# A nanobody interface on a MerR regulator

The nanobody covered a largely helical surface, rich in arginine, on a DNA-binding MerR transcriptional regulator from Actinomycetes.

Target sequence: MSIAEAARLSGVSVHTLRYYERSGMMPTTPMRTSGGTRRYGSAELEWIHTCKKLRSLGMSTDLIRRYVDLVRAGPGNEADRLHLLEAQRERVLAQQAQLSMDLEMINGKIQAYRERLEQGSADKIWSVPREP

Starting nanobody: EVQLVESGGGTVQPGGSLRLSCEVSGTISRIEMMGWDRQAPGKQRELVATIRSDGVINYADSVKGRFAISRDKDKNTVYLEMNNLKPEDTAVYYCDVFYTLEGEIDIYESWGQGTQVTVSS

In silico complex, binder last:
């Protein structure tokens, strides 16, 4: 499929795919037609999807390239690949902890407003009638 | 937005030299890669040279050993020194920049309007 079709199917821009190709973020080079047009296959699409997910989790382009370099170097460096992923896991865990703290803060504010509304409603039940 | 200002094109005799420059301005979180493409009349746009943010450089085979790309990080400026120019180097040369914006996962691309390089015999 064309780069334009790959962009549509993967949900990333054509500019992002051009960058992946030029910057060494693709483990395989897309085949070219006799006219020089890029041809993306299922392996490229699976990698683009994986790359998109890793980026959304906060993995830098530099770190992704390091992972791609290890993949291209062939078997025998699986421990190095694992260490890269473990480092990213720690970042994700830290983000999760921060989101949990943010949720507790919002819940606290919600509870405070609910209590004020309850007291305000009770006050209105006993309040002096408003004059026009 | 991002703006690119190209300069340094012109007409030169075979064997001559030119230096292109491209200054990038605008709101950018990080420049990922800078470089140059070219397009000769009736031909597809082709990569000439790139320089990644980590300093890794790549050249098209047709210009290797004759062209040199460099970057001034303080000014967000990329240069292309073109030596031993040949008639087949005649093309419009486009500055090409890949960059990120804060909080976004996508990679953005901007390019200049192009500068003409003509190598006349």
């Amino acid at each position: 499929m064309s780069i334009a079709e790959a962009a549509r199917l993967s949900g990333v821009s054509v500019h992002t795919l051009r960058y992946y190709e030029r910057s060494g973020m693709m483990p395989t080079t897309p085949m070219r037609t006799s006219g020089g047009t890029r041809r993306y296959g299922s392996a490229e699409l699976e990698w683009i999807h994986t790359c998109k997910k890793l980026r959304s989790l906060g993995m830098s382009t530099d770190l992704i390239r390091r992972y791609v370099d290890l993949v291209r170097a062939g078997p025998g460096n699986e421990a190095d690949r694992l260490h890269l992923l473990e480092a990213q896991r720690e970042r994700v865990l830290a983000q999760q902890a921060q989101l949990s703290m943010d949720l507790e803060m919002i819940n606290g504010k919600i509870q405070a407003y609910r209590e004020r509304l309850e007291q305000g409603s009770a006050d209105k039940i006993w309040s002096v009638p408003r004059e026009p | 937005e991002v703006q690119l200002v190209e300069s340094g094109g012109g007409t030169v005799q075979p064997g001559g030299s030119l230096r292109l420059s491209c200054e990038v301005s605008g709101t950018i979180s990080r420049i990922e890669m800078m470089g140059w493409d070219r397009q000769a009349p009736g031909k597809q746009r082709e990569l000439v040279a790139t320089i990644r943010s980590d300093g890794v450089i790549n050249y098209a085979d047709s210009v290797k050993g004759r062209f040199a790309i460099s970057r001034d990080k303080d000014k967000n400026t990329v240069y292309l020194e073109m030596n031993n120019l040949k008639p087949e180097d005649t093309a419009v040369y486009y500055c090409d920049v890949f960059y990120t914006l804060e909080g976004e996962i996508d990679i953005y691309e901007s390019w200049g309007q192009g500068t003409q390089v003509t190598v006349s015999s």

Residues are numbered sequentially along each chain, not by an antibody scheme. Initially, the nanobody's CDR3 loop lay against target His15, Thr16, Arg18, Tyr19 and Arg22, while CDR1 and CDR2 reached Tyr19, Ser23 and the region from Thr61 to Arg65. All structures here were modelled, and every effect on binding is a prediction rather than a measurement. Each step made substitutions in the best nanobody so far, called the template.

## CDR3 and its neighbouring loops

The first step, Asp106Val, replaced a CDR3 residue hydrogen-bonded to target Thr16. Predicted binding was essentially unchanged, and the template stayed. Valine made no steady contact, suggesting that this bond was dispensable in the starting pose.

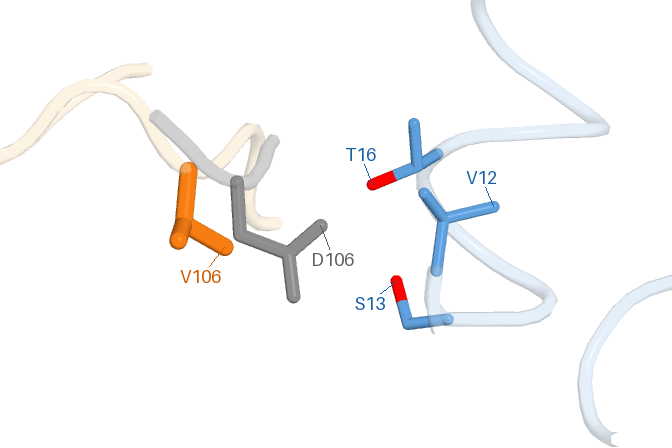
Asp106Val near target Val12, Ser13 and Thr16, with the old side chain gray, the new one orange and target residues blue. In every panel, a dashed line is a polar contact in that particular model; only those that persist from model to model count as bonds in the text.

Glu32Leu+Phe98Arg+Asp106Tyr altered that position again, along with CDR1's Glu32, hydrogen-bonded to target Tyr19 and Thr61, and CDR3's Phe98, packed against Arg18, Tyr19 and Arg22. The variant ranked far worse and could not be placed reliably. Arginine beside two target arginines may have been repelled, although its effect was not isolated.

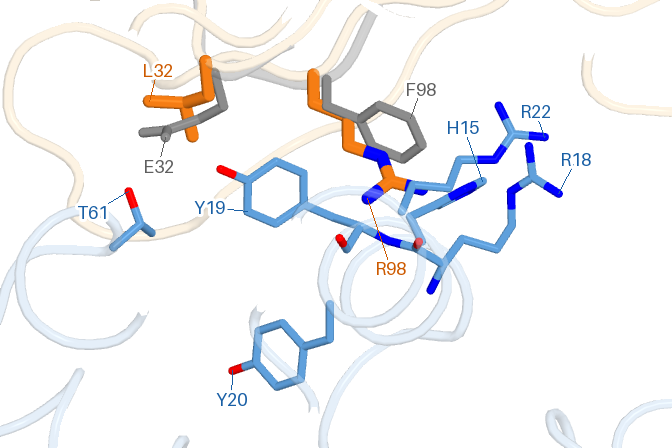
Phe98Arg and Glu32Leu, overlaid on the template's pose, near target Arg18, Tyr19, Arg22 and Thr61.

Glu32Phe+Asp54Ile removed the same glutamate and a CDR2 aspartate lying near the like-charged target Asp62. A large predicted loss followed, with no dependable pose. Any relief of repulsion was perhaps outweighed by placing hydrophobic groups among polar partners.

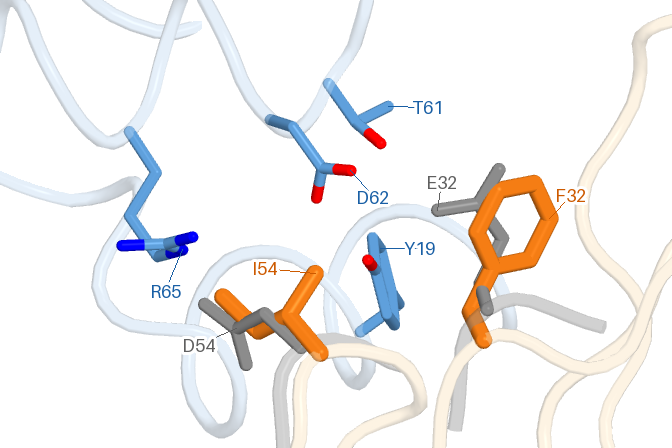
Glu32Phe and Asp54Ile near target Tyr19, Thr61, Asp62 and Arg65.

Arg30Asn+Asp106Leu+Ile107Val changed CDR1's salt bridge to target Asp62 and both CDR3 residues bonded to Thr16, of which Ile107 also packed on Tyr19. It was predicted to bind far more weakly, and its placement was uncertain. Losing the positive charge at position 30 was one plausible cause.

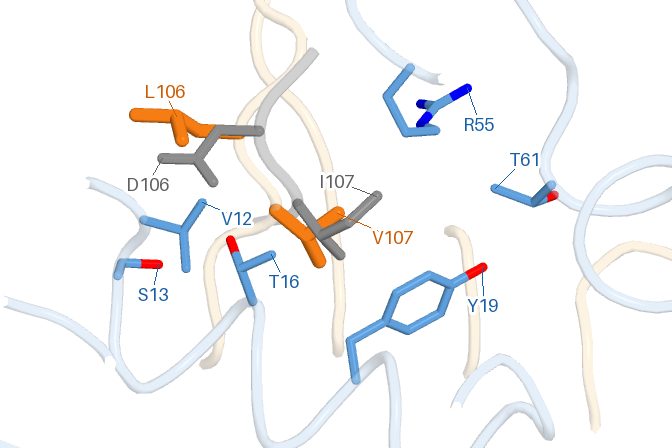
Ile107Val and Asp106Leu near target Ser13, Thr16 and Tyr19.

Asp96His+Ile107Gln+Glu109Gln replaced that isoleucine and two CDR3 acids: Asp96 paired with target Arg18 and Arg22, and Glu109 with Arg18 and His15. The combination underperformed severely in silico, yielding no trustworthy complex. Removing acids from a basic surface probably hurt, as could making position 107 polar. The starting design remained the template.

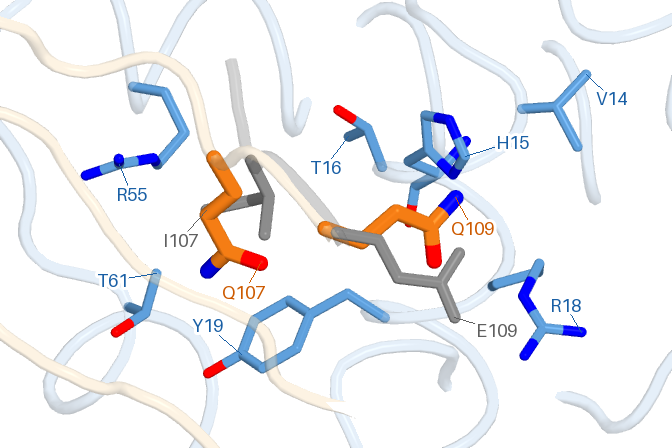
Ile107Gln and Glu109Gln, overlaid on the template's pose, near target His15, Thr16, Arg18 and Tyr19.

## Around target Tyr19 and Arg22

Phe98Trp enlarged the ring resting on target Arg18, Tyr19 and Arg22. It was predicted to bind more tightly and became the template. Tryptophan packed on His15 and Tyr19, while nanobody Ser53 gained hydrogen bonds to Asp62 and Arg65 and framework Asp37 lost its salt bridge to Arg22. These distant changes suggested that the larger ring had reseated the binder.

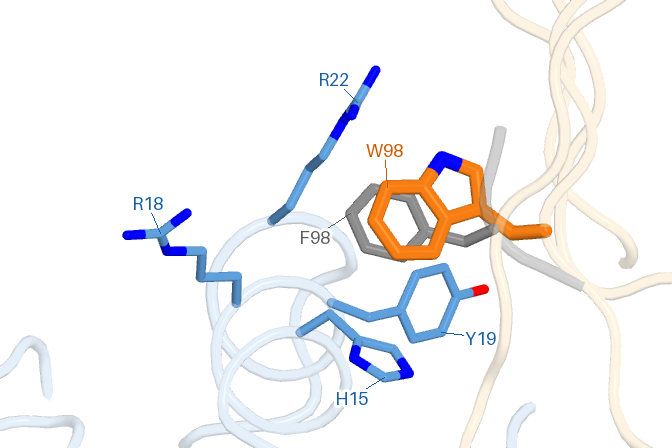
Phe98Trp among target His15, Arg18, Tyr19 and Arg22.

Met33Glu+Thr100Ser changed a CDR1 methionine packed on target Tyr19 and a CDR3 threonine that grazed Arg55. The ranking hardly moved, so neither was kept. Glu33 added a hydrogen bond to Tyr19 and a salt bridge to Arg22, but lost contacts from nanobody Glu32 and Arg52 may have offset them.

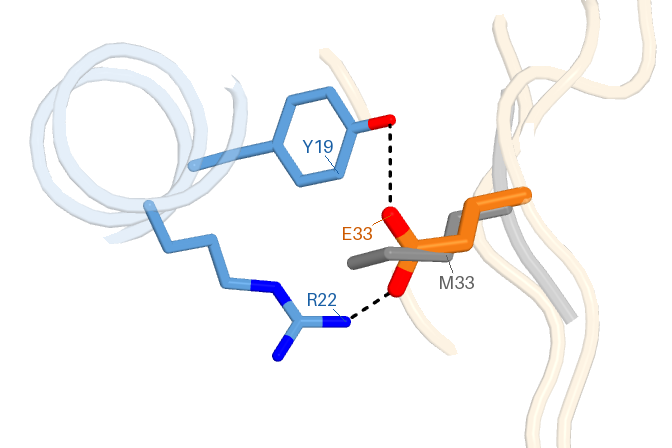
Met33Glu beside target Tyr19 and Arg22.

Met33Glu+Tyr99Trp+Asp106Glu combined that CDR1 substitution with two in CDR3. Tyr99 had no steady partner, whereas Asp106 now packed on target Val12 and Ser13 and bonded to Ser13 and Thr16. The result was a predicted gain, and all three were carried forward. Glu33 again engaged Tyr19 and Arg22, Glu106 preserved the aspartate's contacts, and Trp99 found no partner. Nanobody Ile107 also reached Tyr20, so CDR3 may have settled differently, but no single substitution could be credited.

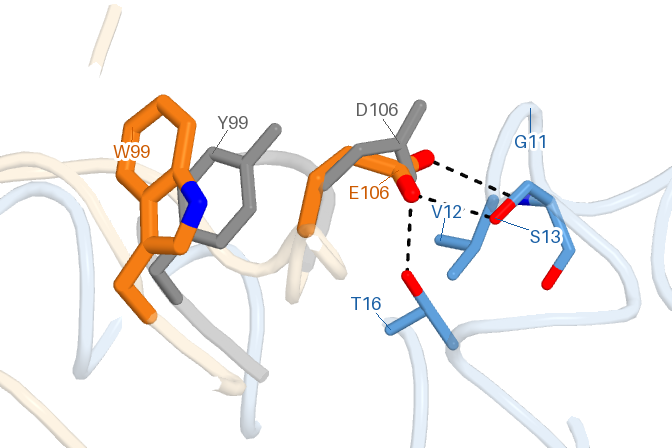
Asp106Glu and Tyr99Trp, with target Gly11, Val12, Ser13 and Thr16.

Glu33Gln+Ser53Lys+Glu104Gln altered the new salt bridge to target Arg22, the CDR2 serine bonded to Asp62, and a CDR3 residue whose backbone bonded to Arg55. Predicted binding fell sharply, leaving no reliable pose and the template unchanged. All three made the nanobody more positive, which plausibly suited this basic surface poorly.

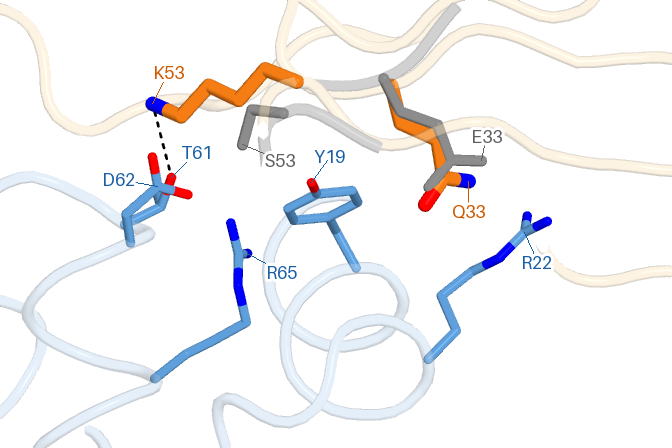
Ser53Lys and Glu33Gln near target Tyr19, Arg22, Asp62 and Arg65.

## The CDR3 tip and the CDR1 edge

Ile105Val+Ile107His replaced two CDR3 isoleucines. Ile105 nestled among target Val12, Tyr20, Cys51 and Lys52, while Ile107 packed on Tyr19 and Tyr20. The pair ranked far worse and was discarded, with no convincing placement. A shorter side chain and a polar ring may have fitted this hydrophobic patch badly.

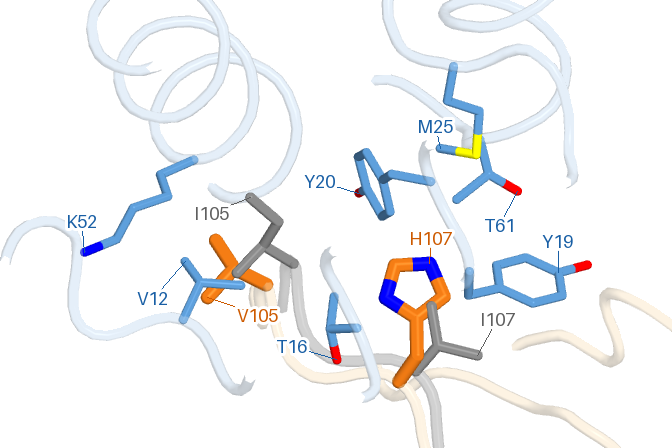
Ile107His and Ile105Val, overlaid on the template's pose, near target Val12, Tyr19, Tyr20 and Lys52.

Glu104Met+Tyr108Phe involved the CDR3 backbone bond to target Arg55 and a tyrosine that only brushed His15. The variant ranked level with the template, which stayed. Both contacts persisted, consistent with neither side chain contributing much.

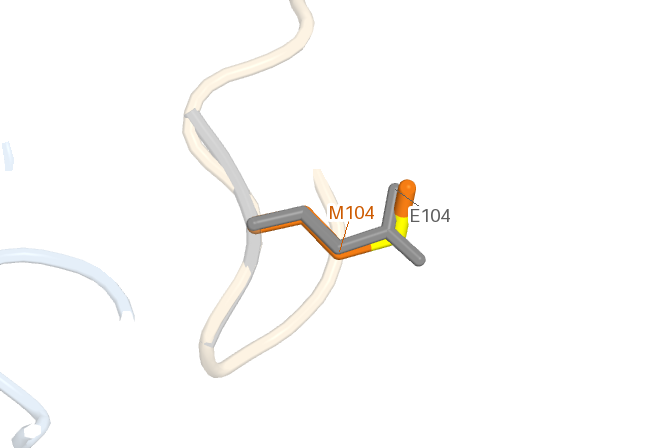
Glu104Met, with no target residue close enough to be drawn.

Thr100Ser+Glu102Arg changed a CDR3 threonine now hydrogen-bonded to target Arg55 and a glutamate that scarcely reached Gly58. Together they were predicted to boost binding, and both entered the template. Serine kept the bond, Arg102 merely grazed Gln95, and nanobody Trp98 lost its packing on His15. The contacts did not explain the gain.

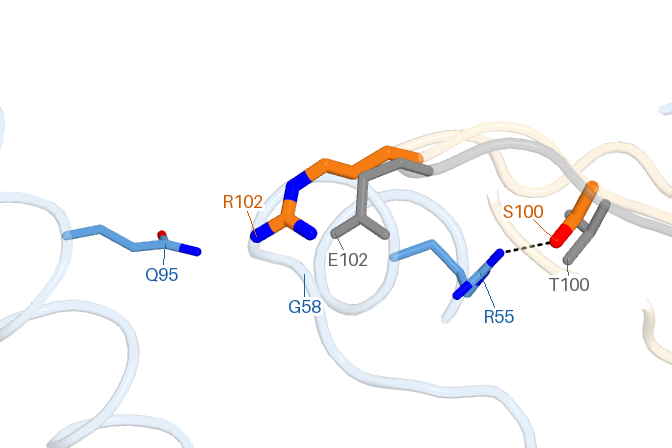
Thr100Ser and Glu102Arg near target Arg55, Gly58 and Gln95.

Glu32Pro replaced the CDR1 residue that packed against and bonded to target Thr61. This was predicted to diminish binding and was not retained. Proline packed on Tyr19 instead, and nanobody Arg30 lost its salt bridge to Asp62 and approached the like-charged Arg55. The rigid residue, unable to form glutamate's side-chain bonds, probably displaced the loop.

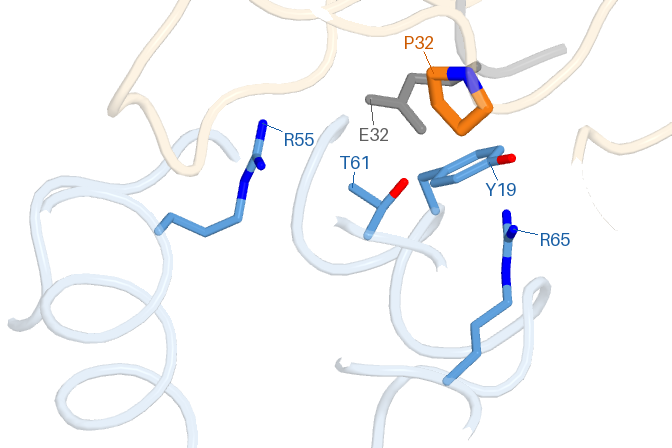
Glu32Pro near target Tyr19, Arg55, Thr61 and Arg65.

Glu33Thr+Gly103Ala+Tyr108Met altered CDR1's contact with target Tyr19 and Arg22, plus CDR3 residues lightly touching Arg55, Ser56 and His15. It underperformed in silico and was dropped. Ala103 packed on Ser56, and Thr33 still engaged Tyr19 but lacked the Arg22 salt bridge. That lost pairing was a likely contributor, though restricting the glycine's flexibility could also have mattered.

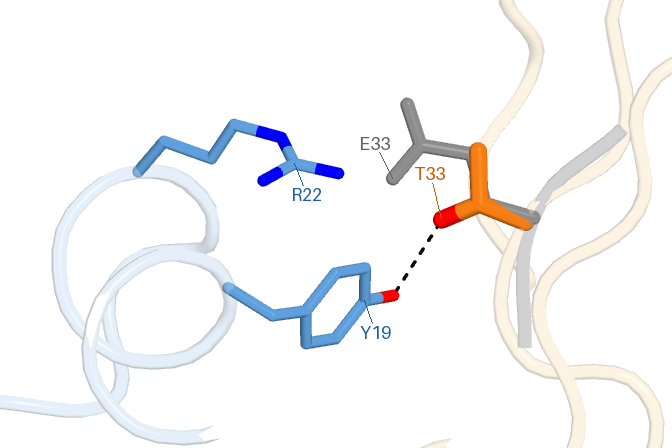
Glu33Thr beside target Tyr19 and Arg22.

Arg30Lys+Leu101Gln+Glu104Leu changed CDR1's partner for target Asp62 and two CDR3 residues at Arg55, Leu101 being only marginally in contact. No clear predicted gain or loss emerged, and the template stood. Lysine kept the salt bridge and bonded to Thr61, while Gln101 and Leu104 bonded to Arg55 through their backbones. Either basic residue apparently served at position 30.

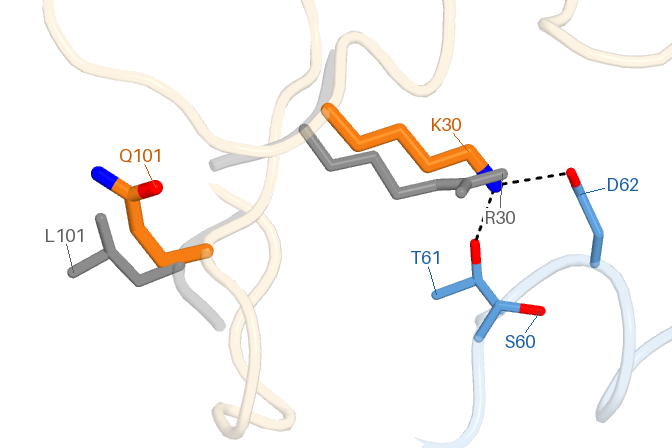
Arg30Lys and Leu101Gln, with target Ser60, Thr61 and Asp62.

## CDR3 along target Ser13 to Tyr20

Ile107Val, now alone, shortened the side chain packed on target Tyr19 and Tyr20, whose backbone bonded to Thr16. It ranked about the same and was not adopted. Valine lost Tyr20 but kept the other contacts and added a backbone bond to His15. This tolerance suggested that its companions had caused the earlier loss, although the template had since changed.

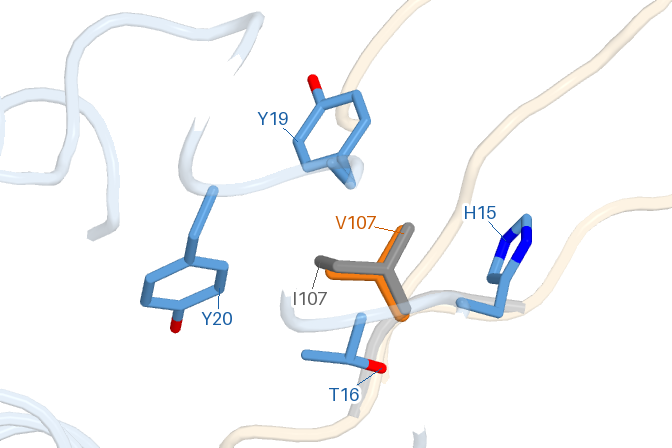
Ile107Val near target His15, Thr16, Tyr19 and Tyr20.

Trp98Phe+Glu106Gln reverted the ring on target Tyr19 and neutralized the glutamate contacting Val12, Ser13 and Thr16. Predicted binding held steady, and the template was retained. Phenylalanine packed on His15 and Tyr19, and glutamine kept the glutamate's partners while bonding to the Gly11 backbone. Neither the larger ring nor the charge seemed essential here, though opposing effects could have cancelled.

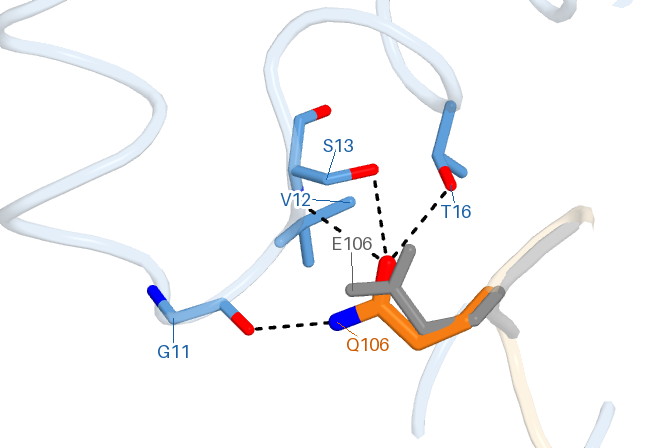
Glu106Gln beside target Gly11, Val12, Ser13 and Thr16.

## What the target wants from a binder

The best design carried Met33Glu+Phe98Trp+Tyr99Trp+Thr100Ser+Glu102Arg+Asp106Glu. It ranked far better than the start, with a moderately confident modelled interface.

Final nanobody: EVQLVESGGGTVQPGGSLRLSCEVSGTISRIEEMGWDRQAPGKQRELVATIRSDGVINYADSVKGRFAISRDKDKNTVYLEMNNLKPEDTAVYYCDVWWSLRGEIEIYESWGQGTQVTVSS

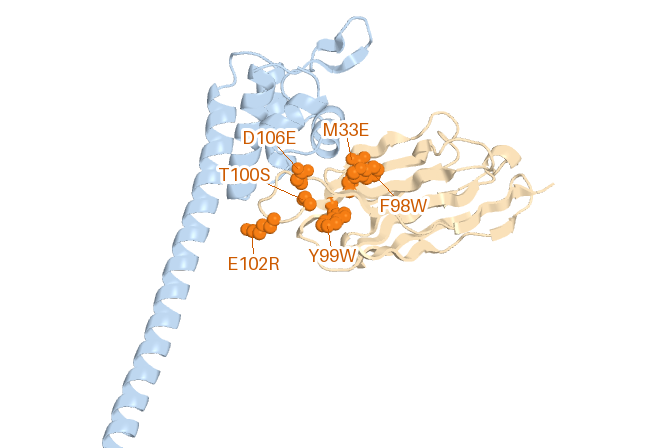
The final complex, with the target pale blue, the nanobody pale orange and side chains differing from the start as orange spheres.

The predictions favored a hydrophobic centre: an aromatic ring at nanobody position 98 against target Tyr19, Ile105 among Val12, Tyr20, Cys51 and Lys52, and isoleucine or valine at 107 against Tyr19. Tryptophan at 98 was the only substitution to give a predicted gain alone, although phenylalanine later sufficed alongside Gln106.

Around this centre, the models favored arginine or lysine at nanobody position 30 for target Asp62, glutamate at 32 for Thr61, and probably glutamate at 33 for Tyr19 and Arg22. Small hydroxyl-bearing residues at 53 and 100 bonded to Asp62 and Arg55, respectively. Position 106 accepted an acid or amide facing Ser13 and Thr16, while 104, acting through its backbone, tolerated hydrophobic replacements.

The clearest substitution to avoid was proline at nanobody position 32. On the weaker evidence of combined substitutions, the predictions also argued against hydrophobic residues there, arginine at 98, lysine at 53, losing the charge at 30 or the acids facing target Arg18 and Arg22, and shortening Ile105 or making position 107 polar.